# Trial notes: a nanobody against a bacterial LEA-2 domain protein

Target, a LEA-2 subgroup domain-containing protein from Wenzhouxiangellaceae: MCAGLVACGGGPRQVRGELPLVMLETLSLDGEGVVLQLAVRNINDTRLQINRVNVELRLDSAAAASLNSVPVDVQIPPRGRDMLHFEAMLEPRAVELLAALENNDRNSVGWQIEITFDPDRGRQRSEGSGFLHPVPGQPGRFR

Starting binder, a nanobody of 113 residues: QVQLQESGGGLVQAGGSLRLSCAASGNIKSILYMGWYRQAPGKEREFVAAIIVGGRTKYADSVKGRFTISRDNAKNTVYLQMNSLKPEDTAVYYCASNFRLYWGQGTQVTVSS

The two are predicted to dock like this:
């Protein structure tokens, strides 16, 4: 007998196996390159384990930085997020674009990121995009 | 385009001091970073020190406390003051700008025992 009872015909649907959302939060100049801070948001109802990543950054559609099989070794709780930090070297065009931001020759530069999670295990890839601006009062920092 | 000219290398006894200079010309407004790298015979080129827009500095662990990088914005010149020199500091020292996009031709530093 199933007249008007709870759970008759289904319950809440768990989200599993979805790729996380990725955003470039900051880009900061450092002595040997740049530091990228990436926010990674687990949109699943299960824990996300990330051991290694590939990261591809583009600025205004030009190749800007590339990281291959970098260890991260984090667990992100269900529906949680974490900040990942990467040191990278910039391509020449990216340096020119950031200099234009720093000099106020431009107000913003578009960014695109592709991140591959655990690349030895397949083609699981997230993408993100947005715009970088200079951080007022903080030379060499962009968000 | 940025052009870099190093000067100040030479022969010095261990425990001595030397100051390297790197003058920048060309599109100097685009410079976000000026730095020093070095390469000893048979070894890979390695980072030594850098000064970034805004004045922040970074040093390799092997030179911290002995080397000081500084910048004269009026002359578009970066200096590397090298104190307490050791034979293992012997290398060709290269100036680089915007991380590693533009390089000088290098200046030899030789530290004798």
């Amino acid at each position: 007998m199933c007249a008007g009872l709870v759970a008759c015909g289904g319950g809440p649907r768990q989200v599993r196996g979805e790729l996380p959302l990725v955003m470039l939060e900051t880009l900061s100049l450092d002595g040997e390159g740049v530091v990228l801070q990436l926010a990674v948001r687990n949109i699943n109802d299960t824990r996300l384990q990330i051991n290694r990543v590939n990261v591809e950054l583009r600025l205004d559609s030009a190749a800007a930085a590339s990281l291959n099989s970098v260890p991260v070794d984090v667990q992100i709780p269900p529906r949680g997020r974490d900040m990942l930090h990467f040191e990278a070297m910039l391509e020449p065009r990216a340096v020119e674009l950031l200099a234009a931001l720093e000099n106020n020759d431009r107000n913003s530069v578009g960014w695109q990121i592709e991140i591959t999670f655990d690349p030895d295990r397949g083609r699981q890839r997230s993408e993100g995009s947005g715009f970088l601006h200079p951080v007022p009062g903080q030379p060499g920092r962009f968000r | 385009q940025v052009q870099l000219q190093e000067s100040g290398g030479g022969l010095v006894q261990a425990g001595g001091s030397l100051r390297l200079s790197c003058a920048a010309s060309g599109n100097i407004k685009s410079i976000l970073y000026m730095g020093w790298y070095r390469q000893a015979p048979g070894k890979e080129r390695e980072f030594v020190a850098a000064i970034i827009v805004g004045g922040r500095t970074k040093y390799a662990d092997s030179v911290k406390g002995r080397f000081t990088i500084s910048r004269d914005n009026a002359k578009n010149t970066v200096y590397l003051q090298m104190n307490s020199l050791k034979p293992e500091d012997t290398a060709v020292y290269y100036c680089a700008s915007n991380f590693r996009l533009y390089w000088g031709q290098g200046t030899q530093v030789t530290v004798s025992s």

Residues were numbered sequentially along each chain, not by an antibody scheme. Every structure and every change in binding reported here was computed by a model judging predicted interfaces; nothing was measured. Each trial altered the template, meaning the best design so far, and its substitutions were carried forward only if the result was predicted to be better.

In the starting model, the binder's three CDRs met two neighboring parts of the target. One was the loop around D30, G31, E32 and G33, next to L29. The other was a helical surface with V95, L98, A99, E102 and N103, flanked by P92, D105 and P139. The site was therefore mixed: greasy patches beside acidic residues.

## Trial 1: L32T

L32T was evaluated for its effect on binding to the target, and the predicted call was strongly unfavorable. The template stayed as it was. In CDR1 of the binder, L32 had lain against the target's L29, L98, A99 and E102. With T32, the model gave no dependable placement of the side chain. Threonine is smaller and more polar than leucine, so it probably offered less to the greasy part of this patch.

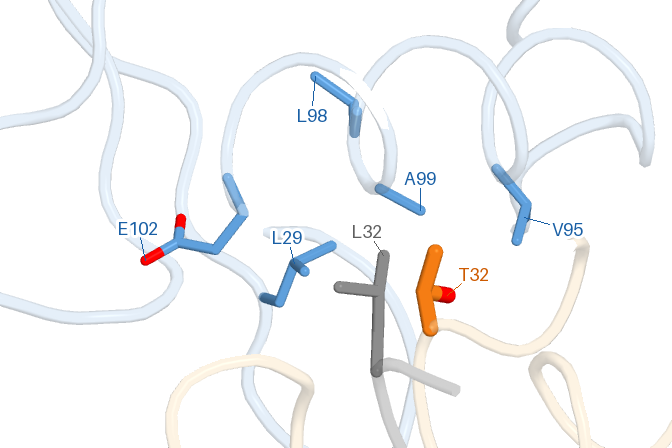
Close-up of L32T, with the old side chain in gray, the new one in orange and target residues L29, V95, L98, A99 and E102 in blue. Throughout, dashed lines are the polar contacts of just the one model drawn; the text counts only contacts that most of the models share.

## Trial 2: V53L and F99L

For this binder, V53L together with F99L was predicted to hinder binding severely, and neither was kept. V53, in CDR2, had touched the target's E102 and P139, while F99, in CDR3, had covered L29, E32 and G33. Neither new leucine could be placed with confidence. Loss of the aromatic ring at 99 may have mattered, but the pair was not separated.

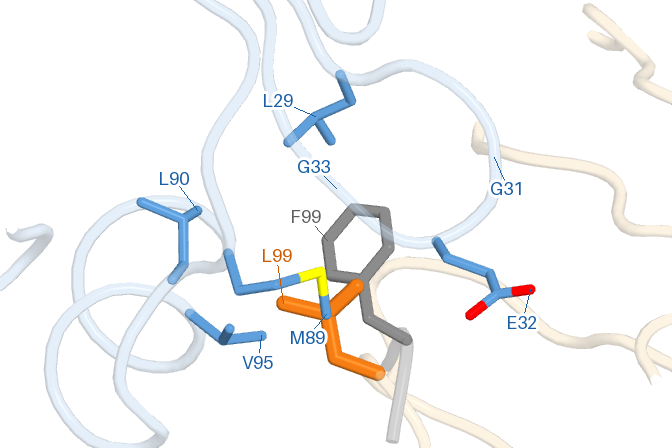
Close-up of F99L, with target residues L29, G31, E32, G33, M89, L90 and V95.

## Trial 3: L32Y and I52L

Note on L32Y with I52L: binding was predicted to go down by a wide margin, and the template was unchanged. L32 had rested on the target's L29, L98, A99 and E102; I52, in CDR2, had touched L29, D30 and G31. The model became unsure of both positions. Tyrosine is bulkier and more polar than leucine, a possible reason for the trouble, though the change at 52 could equally have contributed.

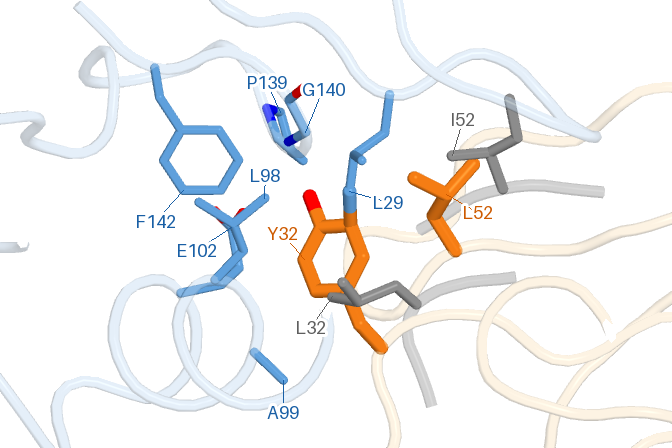
Close-up of L32Y and I52L, with target residues L29, L98, A99, E102, P139, G140 and F142.

## Trial 4: K29H and R56L

Interface score for K29H plus R56L against the target: likely far worse than that of the template, which was retained. K29, in CDR1, had paired its positive charge with the target's D105, and its backbone had hydrogen-bonded to N103. R56, in CDR2, had used its side chain to hydrogen-bond to the backbone of L29, although it also sat near the like-charged R141. No reliable contacts remained to be read at either position. Leucine cannot make the hydrogen bond that arginine made, and histidine is a weaker carrier of positive charge; either could have contributed.

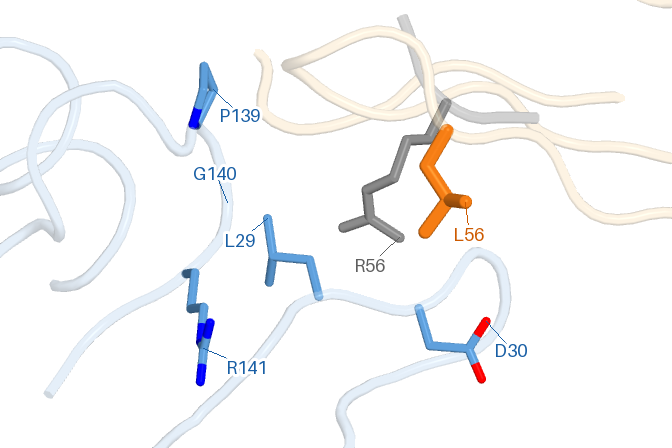
Close-up of R56L, with target residues L29, D30, P139, G140 and R141.

## Trial 5: I52L and R56P

I52L and R56P were evaluated jointly for their effect on binding to the target, and the predicted call was heavily unfavorable. The template stood. The binder's I52 had touched the target's L29, D30 and G31, and R56 had hydrogen-bonded to the backbone of L29. Both replacements were left without a trustworthy position. Proline has no side-chain group to replace arginine's hydrogen bond, which is one likely cost, but the effect of I52L could not be told apart from it.

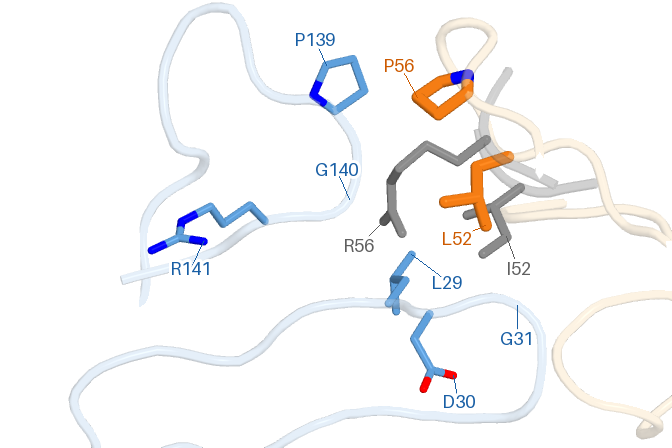
Close-up of I52L and R56P, with target residues L29, D30, G31, P139, G140 and R141.

## Trial 6: L32W and R100K

For this binder, the combination of L32W and R100K was predicted to hinder binding badly, so the template did not move. L32 had filled the patch formed by the target's L29, L98, A99 and E102, and R100, in CDR3, had lain against M89. The model settled on no clear arrangement for W32 or K100. Since lysine keeps the positive charge, the much larger tryptophan is a plausible suspect, but no more than that.

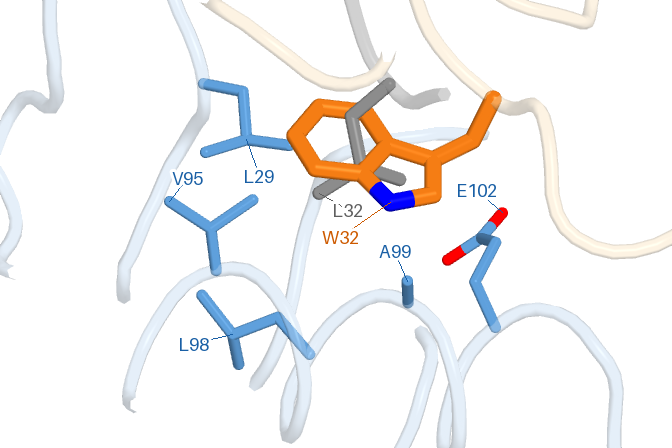
Close-up of L32W, with target residues L29, V95, L98, A99 and E102.

## Trial 7: N98F

Note on N98F: binding was predicted to fall steeply, and the substitution was dropped. In CDR3 of the binder, N98 had touched the target's V95. A greasy ring might seem a natural partner for valine, yet F98 found no settled place in the model. Phenylalanine is considerably larger than asparagine, so lack of room is a reasonable guess.

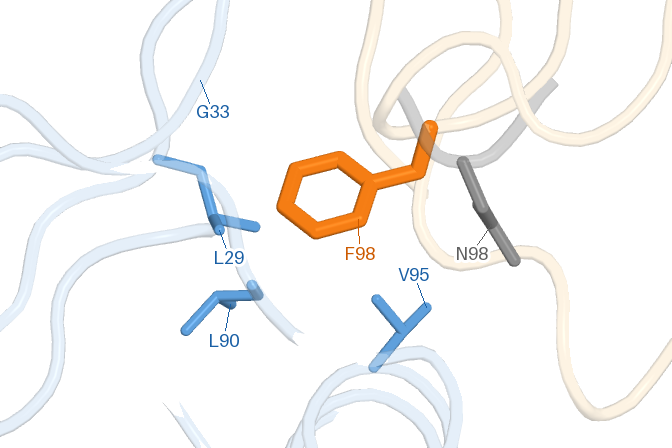
Close-up of N98F, with target residues L29, G33, L90 and V95.

## Trial 8: S30V

Interface score for S30V against the target: likely worse than that of the template, plainly though not drastically. The template was kept. S30, in CDR1, had only grazed the target's A99 and N103, whereas V30 made a fuller contact with A99. Elsewhere, Y33 came to touch E32 and Y37 gained a hydrogen bond to E32, but K29's backbone lost its hydrogen bond to N103 and A50 lost its contact with G31. The small greasy gain at 30 perhaps did not repay the lost polar bond.

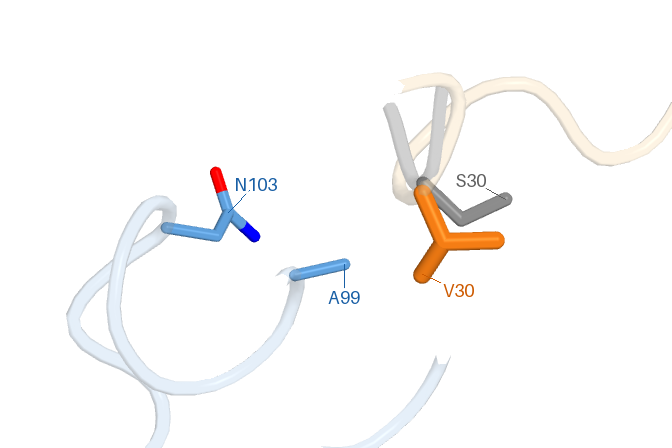
Close-up of S30V, with target residues A99 and N103.

## Trial 9: K29R and K58R

K29R and K58R were evaluated as a pair for their effect on binding to the target, and the predicted call was favorable. Both were carried forward into a new template. The direct contacts were preserved: R29 kept the salt bridge to the target's D105 and the backbone hydrogen bond to N103, and R58, in CDR2, kept the salt bridge to D30 and the contact with G31. Meanwhile the binder's R100 gained a salt bridge with E32, and A50 lost its contact with G31. The extra charge pairing may account for the gain, but the two substitutions were not tested apart.

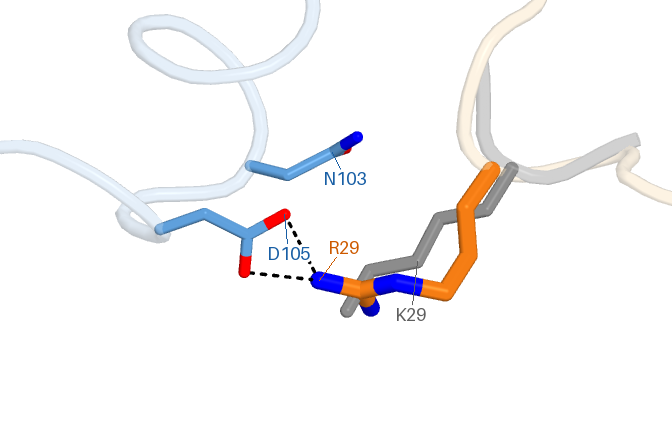
Close-up of K29R, with target residues N103 and D105.

## Trial 10: I52T

For this binder, I52T was predicted to hinder binding greatly, and the template from trial 9 stayed in place. There, I52 had touched the target's L29 and D30. T52 could not be positioned with any confidence. Threonine is more polar than isoleucine and slightly smaller, so it was probably a poorer match for L29.

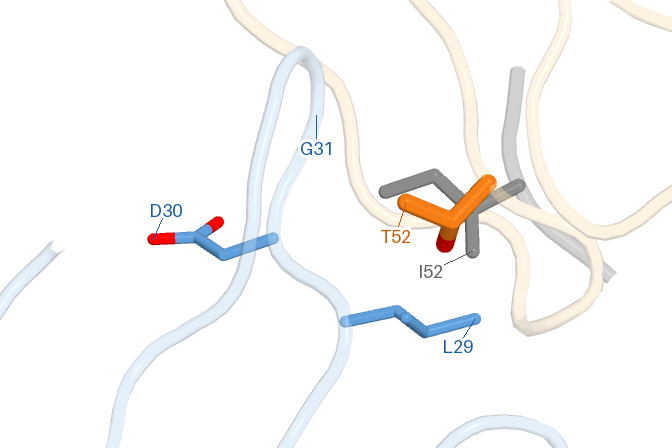
Close-up of I52T, with target residues L29, D30 and G31.

## Trial 11: R29F and L32F

Note on R29F with L32F: binding was predicted to drop sharply, and neither was adopted. R29 had held a salt bridge with the target's D105, and L32 had covered L29, L98, A99 and E102. Both phenylalanines lacked a dependable placement. An uncharged ring cannot replace the salt bridge to D105, a likely loss, though the larger side chain at 32 may also have played a part.

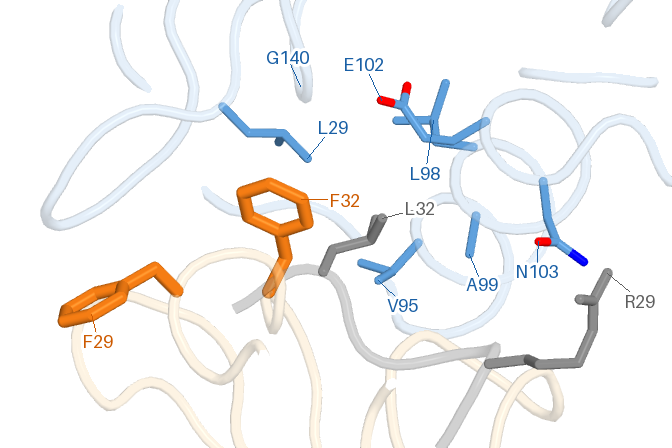
Close-up of L32F and R29F, with target residues L29, V95, L98, A99, E102, N103 and G140.

## Trial 12: R29K and N98T

Interface score for R29K plus N98T against the target: likely much worse than that of the template, which remained. R29 had bridged to the target's D105 and N98 had touched V95; neither replacement kept a contact the model could vouch for. Lysine preserves the positive charge and had occupied position 29 in the starting design, so loss of charge does not explain the result. Threonine lacks asparagine's amide group, which may have mattered, but this pairing cannot show it.

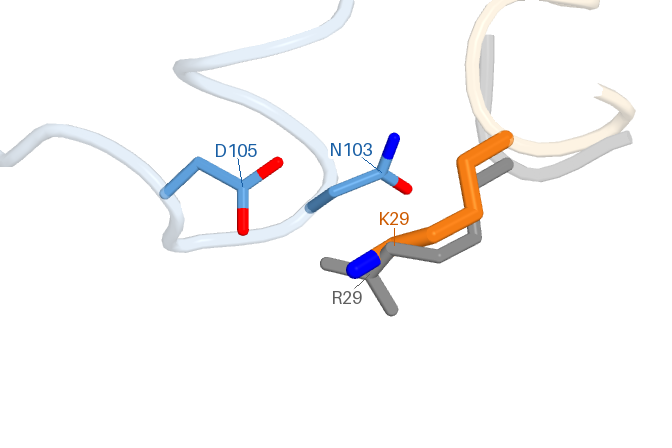
Close-up of R29K, with target residues N103 and D105.

## Trial 13: I52L and F99N

I52L and F99N were evaluated together for their effect on binding to the target, and the predicted call was very unfavorable. The template was untouched. I52 had met the target's L29 and D30, and F99 had by then reached V95 as well as L29, E32 and G33. The model was confident of neither new side chain. Asparagine is smaller and far more polar than phenylalanine, so it probably gave up greasy contact, with I52L an unresolved second factor.

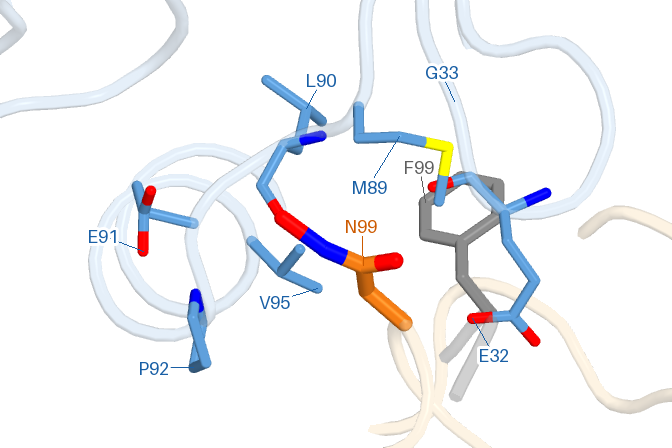
Close-up of F99N, with target residues E32, G33, M89, L90, E91, P92 and V95.

## Trial 14: V53A and F99Y

For this binder, V53A with F99Y was predicted to hinder binding by a large margin, and the template held. V53 had touched the target's E102 and P139, and F99 had covered L29, E32, G33 and V95. Firm positions were missing for both replacements. Tyrosine keeps the ring but adds a polar hydroxyl, while alanine is smaller than valine; the trial leaves open which change cost more.

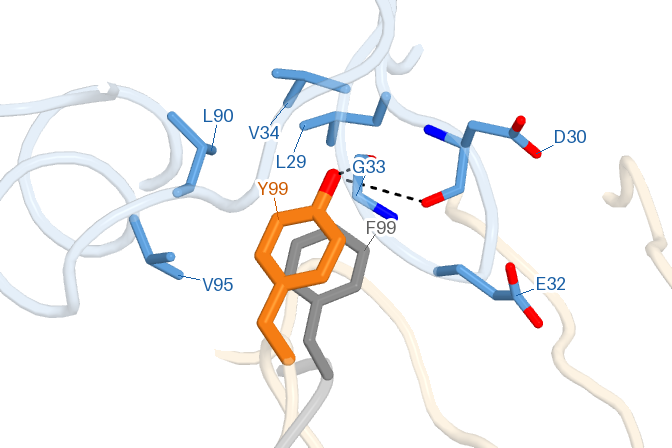
Close-up of F99Y, with target residues L29, D30, E32, G33, V34, L90 and V95.

## Trial 15: L32M and N98S

Note on L32M with N98S: binding was predicted to go down heavily, and the template was not replaced. L32 had lain on the target's L29, L98, A99 and E102, and N98 on V95. Neither M32 nor S98 was modelled with a convincing contact. Methionine is still greasy, so polarity at 32 is not the explanation; serine's smaller size at 98 is one possibility among several.

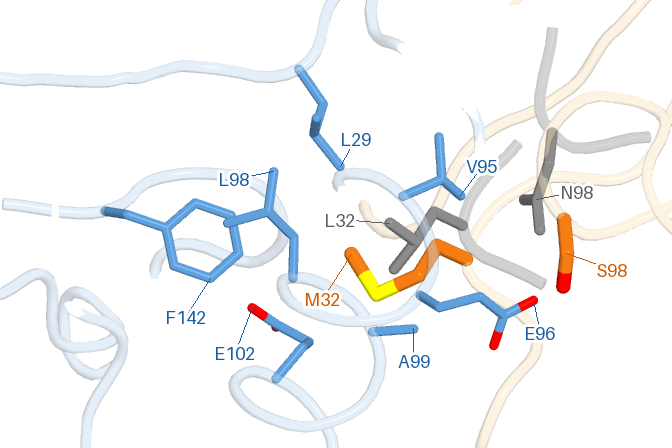
Close-up of L32M and N98S, with target residues L29, V95, E96, L98, A99, E102 and F142.

## Trial 16: N98H and F99Q

Interface score for N98H plus F99Q against the target: likely far below that of the template, which carried on. N98 had touched the target's V95, and F99 had spread over L29, E32, G33 and V95. The model could not fix either new side chain in place. Glutamine is polar and has no ring, so it was probably a weak substitute on the greasy part of this surface, but the histidine may have added to the fall.

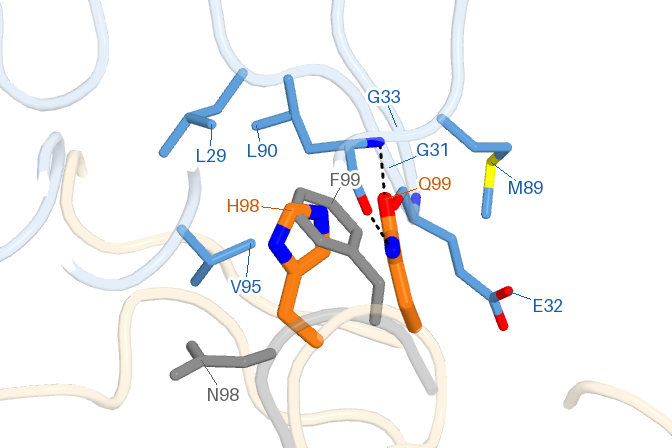
Close-up of F99Q and N98H, with target residues L29, G31, E32, G33, M89, L90 and V95.

## Trial 17: Y33S

Y33S was evaluated for its effect on binding to the target, and the predicted call was favorable. S33 was carried forward. In the starting design, the side chain of Y33 had hydrogen-bonded to the backbone of the target's G31, but in the trial 9 template it only skimmed G31 and E32. S33 had no lasting contact at all. Little was therefore given up, although the contacts do not show where the improvement came from.

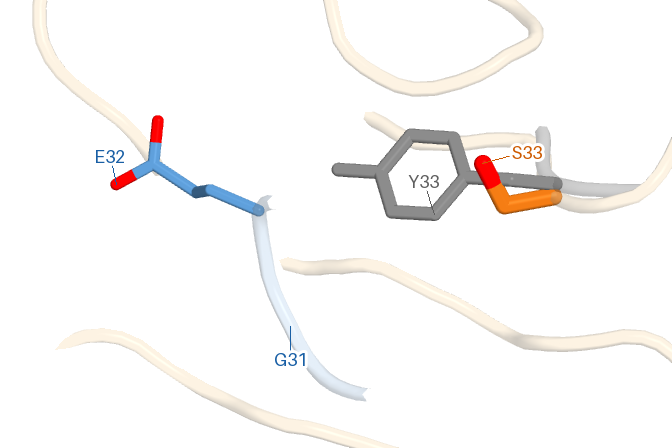
Close-up of Y33S, with target residues G31 and E32.

## Trial 18: S30G and R58Y

For this binder, S30G with R58Y was predicted to help binding, and both entered the template. G30 made only glancing contact with the target's V95 and A99, much as S30 had with A99 and N103. R58 had formed a salt bridge with D30; Y58 gave that up but still lay against D30 and G31. F47 gained a contact with G31, while Y37 lost its hydrogen bond and contact with E32, and I52 lost its contact with D30. Tyrosine's broad aromatic side chain may have made up for the missing charge pair, but the two substitutions were never separated.

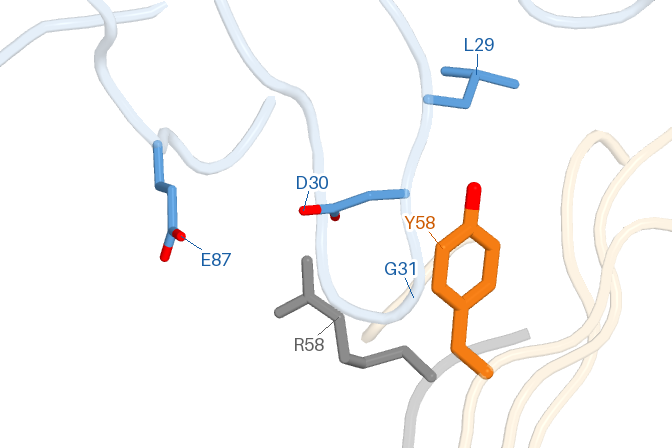
Close-up of R58Y, with target residues L29, D30, G31 and E87.

## The final design

The template after trial 18 was the overall best: QVQLQESGGGLVQAGGSLRLSCAASGNIRGILSMGWYRQAPGKEREFVAAIIVGGRTYYADSVKGRFTISRDNAKNTVYLQMNSLKPEDTAVYYCASNFRLYWGQGTQVTVSS

It differed from the starting design by K29R, S30G, Y33S and K58Y, and was predicted to be far better, with a confidently modelled interface.

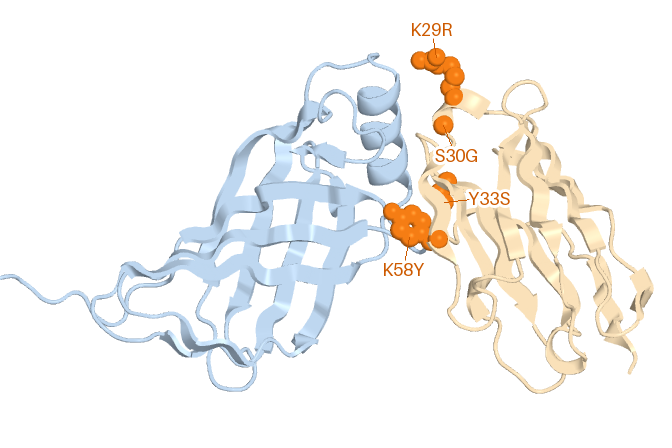
The whole final complex, with the target in pale blue, the binder in pale orange and the side chains that differ from the start shown as orange spheres.

## What this target wants from a binder

The predictions favored a greasy core with charged residues around it. Position 32 carried much of that core: leucine covered the target's L29, V95, L98, A99 and E102 in the final model. Threonine failed there on its own, and tyrosine, tryptophan, phenylalanine and methionine all fell in company with other changes. Position 52 favored isoleucine against L29; threonine alone was much worse, and leucine was tried only in pairs that fared badly.

In CDR3, F99 covered L29, G31, E32 and G33. Leucine, asparagine, tyrosine and glutamine all accompanied large losses, but never alone, so the case for phenylalanine is suggestive. N98 beside V95 is better supported against bulk, since phenylalanine alone was far worse; threonine, serine and histidine remain unresolved. L101, on P92 and V95, was never varied.

Charge was useful where an acidic partner was close. A positive residue at 29 met D105, and both lysine and arginine modelled well there. R100 met E32 in the final design. Position 58 was more flexible: lysine and arginine bridged to D30, yet tyrosine appeared in the best design, though alongside S30G. R56 and V53 are best left alone for now, as their replacements were tested only in losing pairs.

At the CDR1 edge, less seemed to be enough. Serine at 33 improved the prediction by itself, while valine at 30 worsened it despite gaining a contact. The predictions therefore favor keeping the greasy core intact, matching D105 and E32 with positive charge, and avoiding added bulk at 98 or polarity at 32 and 52. A new contact is not, by itself, a sign of a better binder.